# Side-chain swaps in a minibinder against a STAS domain-containing protein

The target was a STAS domain-containing protein from Sphingobacteriaceae.

Target sequence: MEAARITQAQLEEVFSTSAGAVYQSDAERCLYIDFAGKHTKLNFLCLVRLKTAVEKVDIEKMLLDAAAPDLEIISICACEHCFVLDATGILALRELLQGAFVMFKLNHLIKDCLYRLPGSFCI

Starting binder sequence: NSRSENTRRQLDRLLRIVEELKRRGGEEAREFAEELIDPILELIEFIYDDDDEELADIERRAEELRQ

Predicted starting complex, target first:
């Protein structure tokens, strides 16, 4: 039962779309994002930075300004994580990350509930 | 489609937790249930698909629980 087996068997899907997925590994205390043909390992802070960077992209300019570049470069955590995306890719990544963060919020609320209330919610 | 299948299972599980909190009663459990409802509805909106009747039923259950 080696580390590679643990990584694959212990990944919990946080959220997925047709364009990708976000996973959490409790064993490694890290996150993974599958998107744009990449399987990227990152911590939660880097995922927050990725979401922020993607949300700041001016999609209207990409779509409406013929002189604007067709591709955006998203680079975070000292260029350790880099995505090169067109407008459709930016929108798809936004959708994936927005859903993942709603799931993180829900999971946090449930943990708070379990910690403060008597009883079990294992249904 | 498969992109939403795992998320639909998670939504059903989340709604069951909210239902259990409301069934148990008490002020704190009710408050937690109410805090969960809006993020659940937000998640449903992210994966909404007109062709998914199960998701529509999940949304209706969530709205009823908000009352």
């Amino acid at each position: 039962m080696e580390a590679a087996r643990i990584t694959q068997a212990q990944l919990e899907e946080v959220f997925s779309t047709s364009a990708g997925a976000v996973y959490q590994s409790d064993a490694e205390r890290c996150l993974y994002i599958d998107f744009a043909g990449k399987h990227t390992k990152l911590n939660f802070l880097c995922l927050v930075r990725l979401k922020t960077a993607v949300e700041k992209v001016d999609i209207e300019k990409m779509l409406l300004d013929a002189a604007a570049p067709d591709l955006e470069i998203i680079s975070i955590c000292a260029c350790e994580h880099c995505f090169v995306l067109d407008a459709t890719g930016i929108l798809a990544l936004r959708e994936l990350l927005q859903g993942a963060f709603v799931m993180f919020k829900l999971n946090h609320l449930i943990k708070d509930c379990l910690y403060r209330l008597p009883g079990s919610f294992c249904i | 489609n498969s992109r939403s299948e795992n998320t639909r299972r998670q939504l059903d599980r989340l709604l069951r937790i909210v239902e259990e909190l409301k069934r148990r009663g008490g002020e704190e459990a009710r408050e937690f249930a109410e805090e969960l409802i809006d993020p659940i509805l937000e998640l449903i909106e992210f994966i909404y698909d007109d062709d998914d009747e199960e998701l529509a039923d999940i949304e209706r259950r969530a709205e009823e629980l908000r009352q």

Nothing was measured experimentally; all structures and binding effects were computational predictions.

## Candidate 1: p.Phe32Tyr

Evaluated p.Phe32Tyr. This binder was predicted to bind about as strongly as the starting design, which remained the template, the best design so far. In binder helix 2, Phe32 lay against target Asp112, Cys113, Arg116 and Leu117. Tyrosine added a hydrogen bond to Asp112 but left Leu117. The pose shifted, bringing helix 1 new contacts but costing it some with target Phe121, so gains and losses may have cancelled.

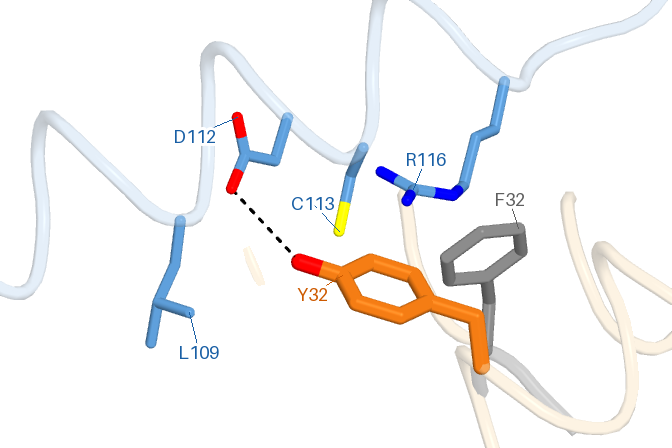
The p.Phe32Tyr swap, old binder overlaid on the new pose, with the old side chain gray, the new one orange, and target Leu109, Asp112, Cys113 and Arg116 blue. Each close-up shows one of several predicted models, with close polar atoms joined by dashes; the discussion ignores those that don't recur across predictions.

## Candidate 2: p.Pro39Ala

Per the predictions, p.Pro39Ala appeared to compromise binding. Pro39, in binder helix 2, had rested against target Lys105 and Leu106. The alanine variant could not be placed reliably on the target, so there were no new contacts to explain the result. The template kept proline.

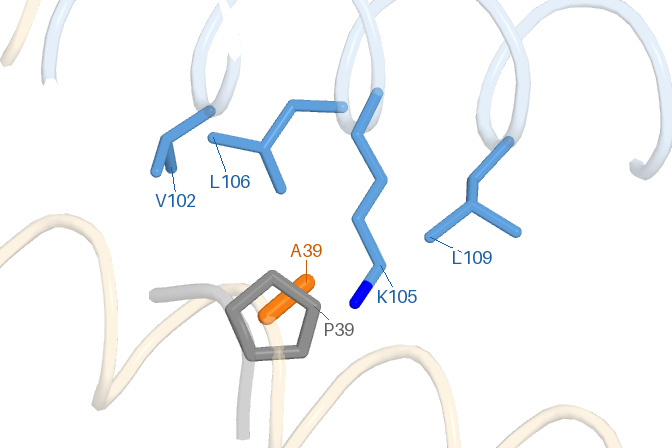
The p.Pro39Ala site with target Val102, Lys105, Leu106 and Leu109.

## Candidate 3: p.Ile17Met

The p.Ile17Met swap likely made the binder tighter than the template, as modelled. In binder helix 1, Ile17 had only grazed target Ile110 and Phe121. Methionine settled against both and reached Cys113, Leu114 and Leu117, suggesting that a longer, flexible chain suited this hydrophobic patch. The pose shifted, adding contacts from binder Thr7, Leu11 and Leu14 while removing some from Leu21 and Arg24. This candidate became the template.

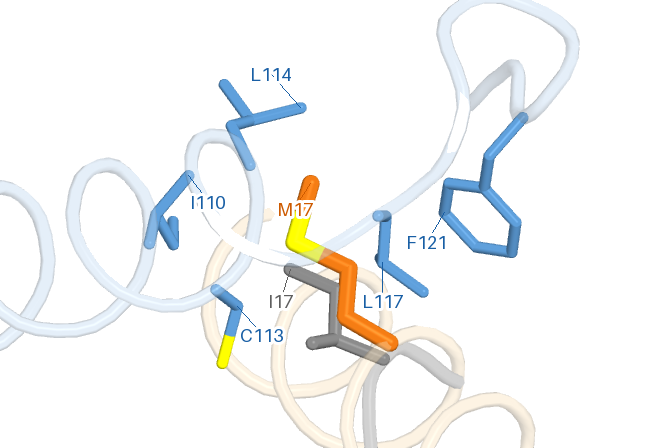
The p.Ile17Met swap, old binder overlaid on the new pose, with target Ile110, Cys113, Leu114, Leu117 and Phe121.

## Candidate 4: p.Pro39Ala

The binder, now carrying Met17, was changed by p.Pro39Ala. What followed for predicted binding was severe impairment. Here binder Pro39 only brushed target Lys105, whereas alanine sat against target Leu106. The pose moved, and the contacts recently gained by binder Thr7, Leu11 and Leu14 gave way to others from Leu21, Arg24 and Glu28. Proline may therefore have mattered by shaping helix 2. The swap was dropped.

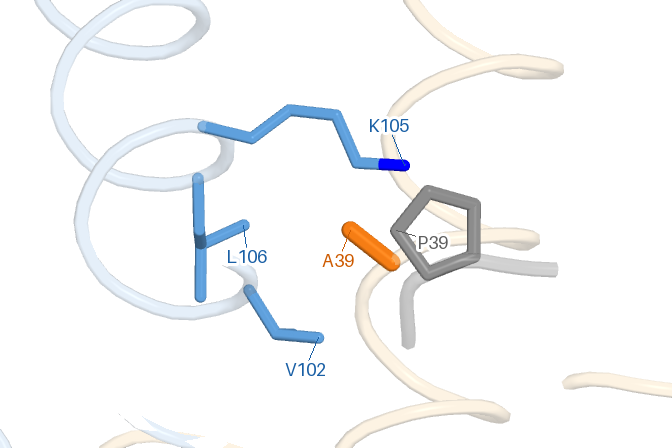
The p.Pro39Ala swap, old binder overlaid on the new pose, with target Val102, Lys105 and Leu106.

## Candidate 5: p.Leu14Phe

Evaluated p.Leu14Phe. This binder was predicted to bind more strongly than the template. Leu14, in binder helix 1, had contacted target Leu109 and Ile110; phenylalanine lay across Met103, Leu106 and Ile110. The broad ring plausibly covered this nonpolar surface better. The pose also shifted: binder Arg24 gained a hydrogen bond to the target Ser120 backbone, while binder Thr7, Leu11 and Met17 gave up some contact. Phe14 joined Met17 in the template.

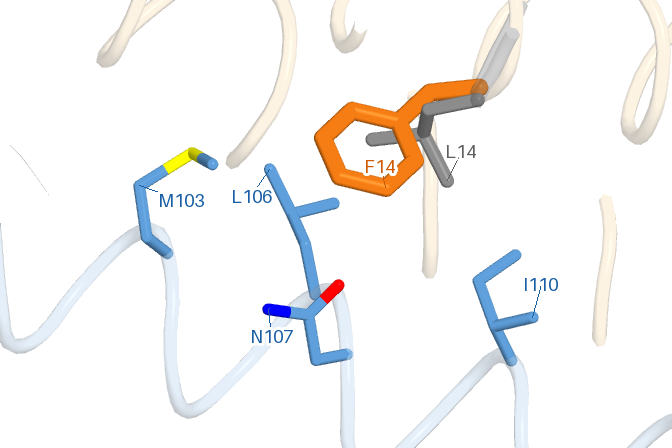
The p.Leu14Phe swap, old binder overlaid on the new pose, with target Met103, Leu106, Asn107 and Ile110.

## Candidate 6: p.Arg3His

Per the predictions, p.Arg3His appeared to be roughly neutral. Near the start of binder helix 1, Arg3 leaned on target Ser16 and hydrogen-bonded to it through its own backbone. Histidine scarcely reached Ser16. A new hydrogen bond from binder Ser4 to target Glu13, and contact between binder Thr7 and target Phe15, may have compensated. The template was unchanged.

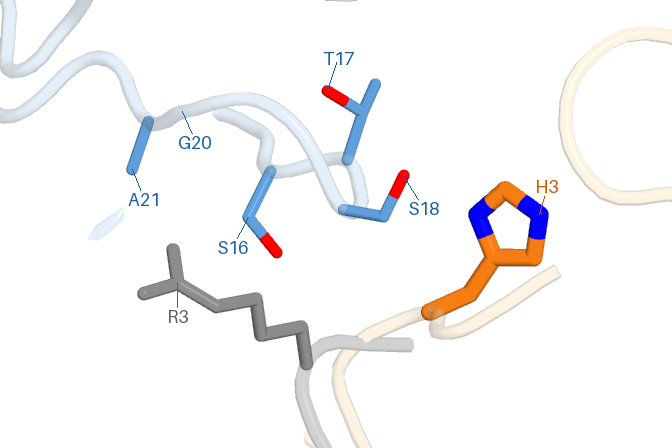
The p.Arg3His swap beside target Ser16, Thr17, Ser18, Gly20 and Ala21.

## Candidate 7: p.Pro39Ala

With Phe14 in place, p.Pro39Ala likely made the binder looser than the template, as computed. Proline touched target Lys105 and Leu106; alanine kept only Leu106, which binder Ile40 no longer reached. A new salt bridge between binder Glu42 and target Lys105 apparently did not make up the difference. The result again suggested a shaping role for proline, which was retained.

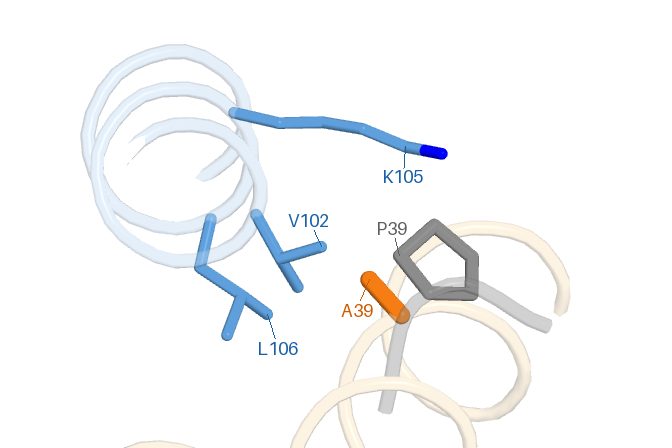
The p.Pro39Ala swap facing target Val102, Lys105 and Leu106.

## Candidate 8: p.Leu43Gln

The binder was changed by p.Leu43Gln, and a large impairment of predicted binding followed. In binder helix 2, Leu43 nestled among target Phe15, Val102 and Met103. Glutamine kept these neighbours and hydrogen-bonded to the target Gly99 backbone. Stripping water from a polar amide in such hydrophobic surroundings probably cost more than that bond returned. Leucine stayed.

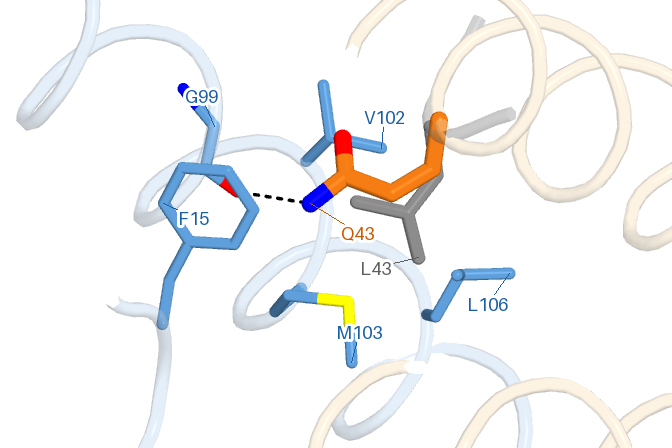
The p.Leu43Gln swap among target Phe15, Gly99, Val102, Met103 and Leu106.

## Candidate 9: p.Asn6Lys

Evaluated p.Asn6Lys. This binder was expected to bind more weakly than the template. Asn6, in binder helix 1, made only glancing contact with target Glu13, and lysine did no more despite its complementary charge. Elsewhere, binder Leu36 lost target Ile110 and binder Ile40 lost target Leu106. The local contacts did not explain the decline, and the swap was set aside.

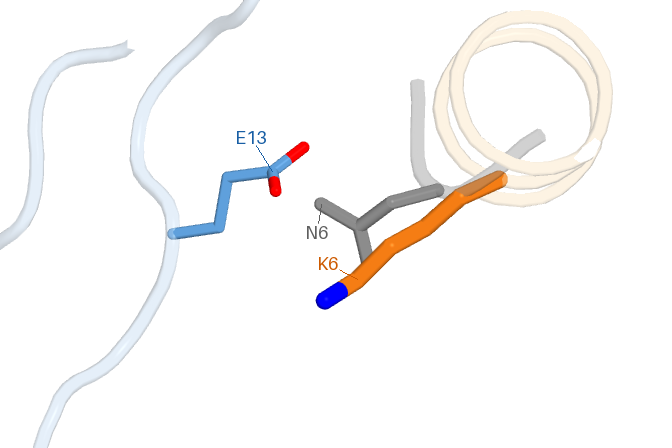
The p.Asn6Lys swap near target Glu13.

## Candidate 10: p.Glu42Asp

In the calculations, p.Glu42Asp appeared to leave binding about the same. Glu42, in binder helix 2, rested on target Val102, which the shorter aspartate only skimmed. The charge was preserved, and the contact with valine seemed to contribute little. The template kept glutamate.

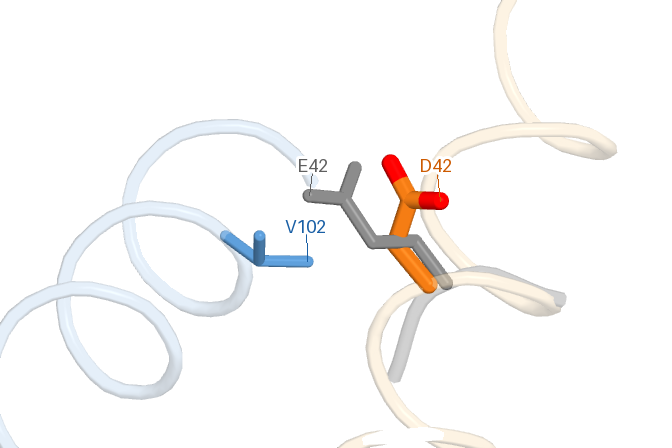
The p.Glu42Asp swap next to target Val102.

## Candidate 11: p.Phe14Thr

The p.Phe14Thr swap was predicted to make a far looser binder than the template. Binder Phe14 had spanned target Met103, Leu106 and Ile110, but threonine reached only Leu106. A small, partly polar side chain probably left the patch poorly covered, consistent with the earlier gain on going from leucine to phenylalanine. Phe14 was retained.

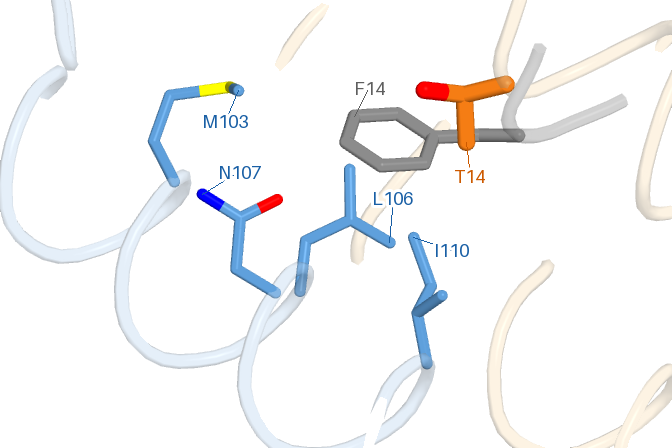
The p.Phe14Thr swap with target Met103, Leu106, Asn107 and Ile110.

## Candidate 12: p.Glu28Lys

The binder was changed by p.Glu28Lys. What followed was a steep fall in computed binding. Glu28, in binder helix 2, lay against target Arg116 and Leu117 and formed a salt bridge with the arginine. Lysine lost the bridge and hardly met Leu117. Reversing the charge likely turned attraction into repulsion, and binder Met17 and Leu36 also lost hydrophobic contacts. The swap was not kept.

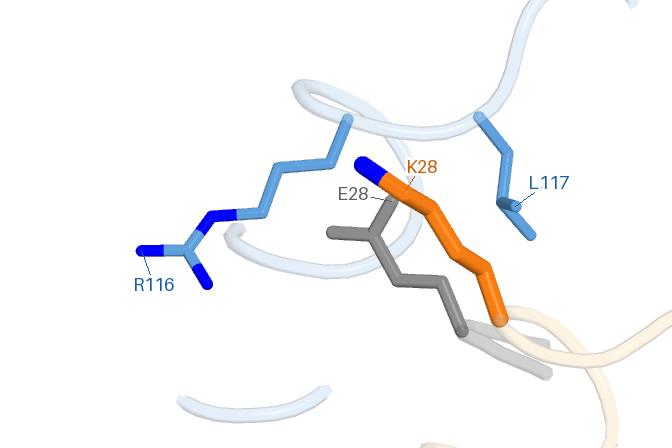
The p.Glu28Lys swap beside target Arg116 and Leu117.

## Candidate 13: p.Arg13Trp

Evaluated p.Arg13Trp. This binder was modelled as binding about as strongly as the template. Arg13, in binder helix 1, touched target Ile123, and tryptophan extended to Ile110 as well. However, binder Met17 lost target Leu114 and binder Ile40 lost target Leu106, so the extra bulk may simply have redistributed contact. The template stood.

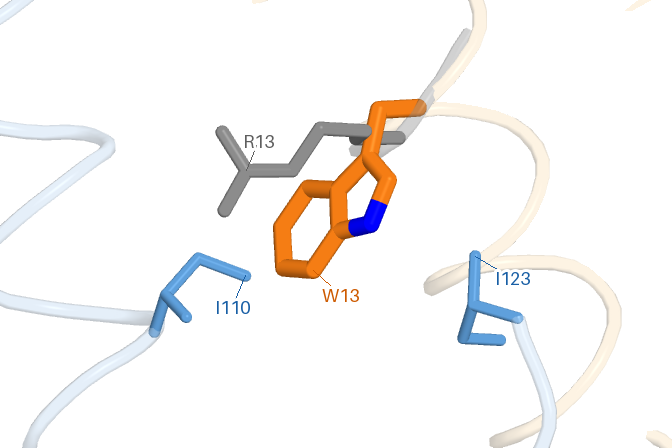
The p.Arg13Trp swap with target Ile110 and Ile123.

## Candidate 14: p.Arg3Lys

Per the predictions, p.Arg3Lys appeared essentially neutral. Lysine preserved the positive charge of binder Arg3 and its contact with target Ser16, but not the backbone hydrogen bond. Binder Arg13 gained a hydrogen bond to target Asn107. Together with the histidine result, this suggested a tolerant position. Arginine remained in the template.

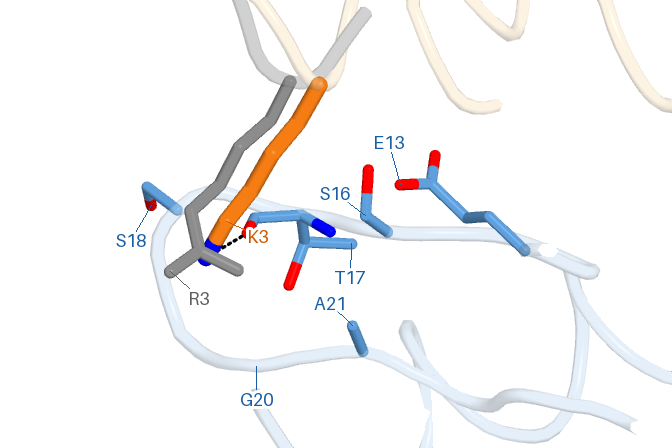
The p.Arg3Lys swap near target Glu13, Ser16, Thr17, Ser18, Gly20 and Ala21.

## Candidate 15: p.Leu36Ile

The p.Leu36Ile swap likely made the binder much looser than the template, as modelled. In binder helix 2, Leu36 met target Leu109 and Ile110, while isoleucine met only Leu109. Binder Arg24 also lost its hydrogen bond to the target Ser120 backbone, although binder Arg3 gained one to the target Gly20 backbone. Isoleucine matches leucine in size but branches closer to the main chain, so shape was the probable cause. Leucine was kept.

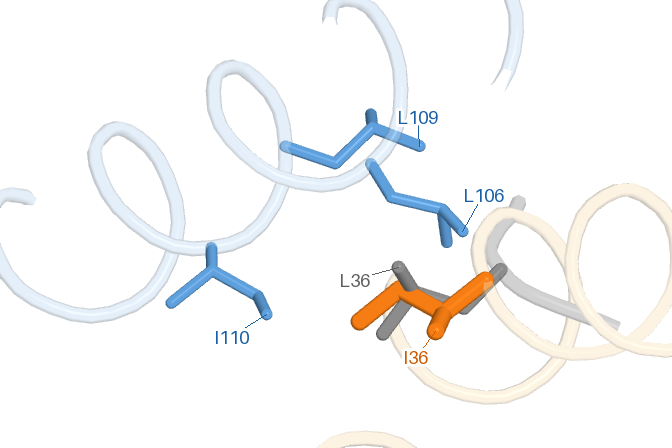
The p.Leu36Ile swap facing target Leu106, Leu109 and Ile110.

## Candidate 16: p.Glu28Asp

The binder was changed by p.Glu28Asp, and predicted binding was impaired. Aspartate stayed against target Leu117 but lost glutamate's salt bridge to target Arg116, presumably for lack of reach. The penalty was smaller than with lysine, suggesting that both charge and length mattered. The template kept Glu28.

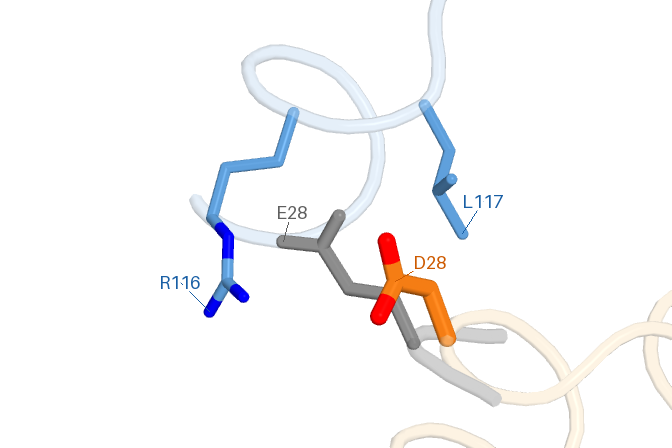
The p.Glu28Asp swap with target Arg116 and Leu117.

## The resulting design

The best design overall was candidate 5, which carried p.Leu14Phe and p.Ile17Met. It was predicted to bind far better than the starting design, and its interface was modelled with confidence.

Final binder sequence: NSRSENTRRQLDRFLRMVEELKRRGGEEAREFAEELIDPILELIEFIYDDDDEELADIERRAEELRQ

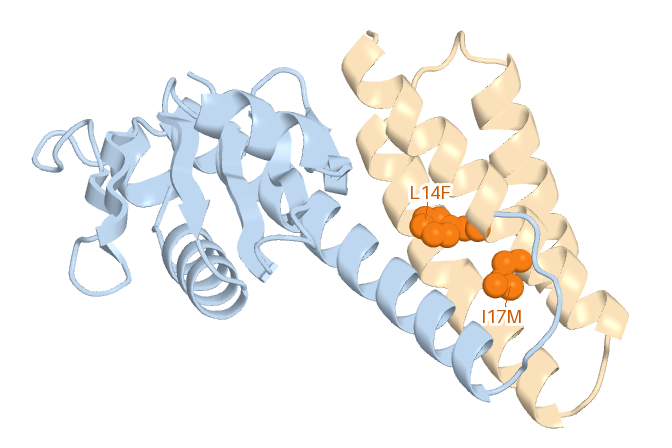
The whole final complex, target pale blue and binder pale orange, with the side chains from p.Leu14Phe and p.Ile17Met as orange spheres.

## What the target wanted from a binder

The predictions favored well-fitted nonpolar side chains along the target's hydrophobic helical face. On binder helix 1, that meant an aromatic ring at position 14 over target Met103, Leu106 and Ile110, and a long, flexible methionine at 17 reaching target Ile110, Leu114 and Phe121. On helix 2, it meant leucines at 36 and 43 and proline at 39. Beside this core, they favored glutamate at binder position 28, long enough to pair with target Arg116.

Binder Arg24 hydrogen-bonded to the target backbone at Pro118 and Ser120, and binder Phe46 and Ile47 extended the nonpolar surface, but these positions were never varied. Binder position 32 accepted either phenylalanine or tyrosine, and positions 3, 13 and 42 tolerated the swaps tried.

The predictions disfavored, in the binder, a small polar residue at 14, an amide at 43, isoleucine's early branch at 36, alanine at 39, lysine at 6, and a shortened or positive side chain at 28. An added hydrogen bond or salt bridge did not by itself ensure stronger predicted binding; the gains came with nonpolar side chains that covered more of the target's hydrophobic surface.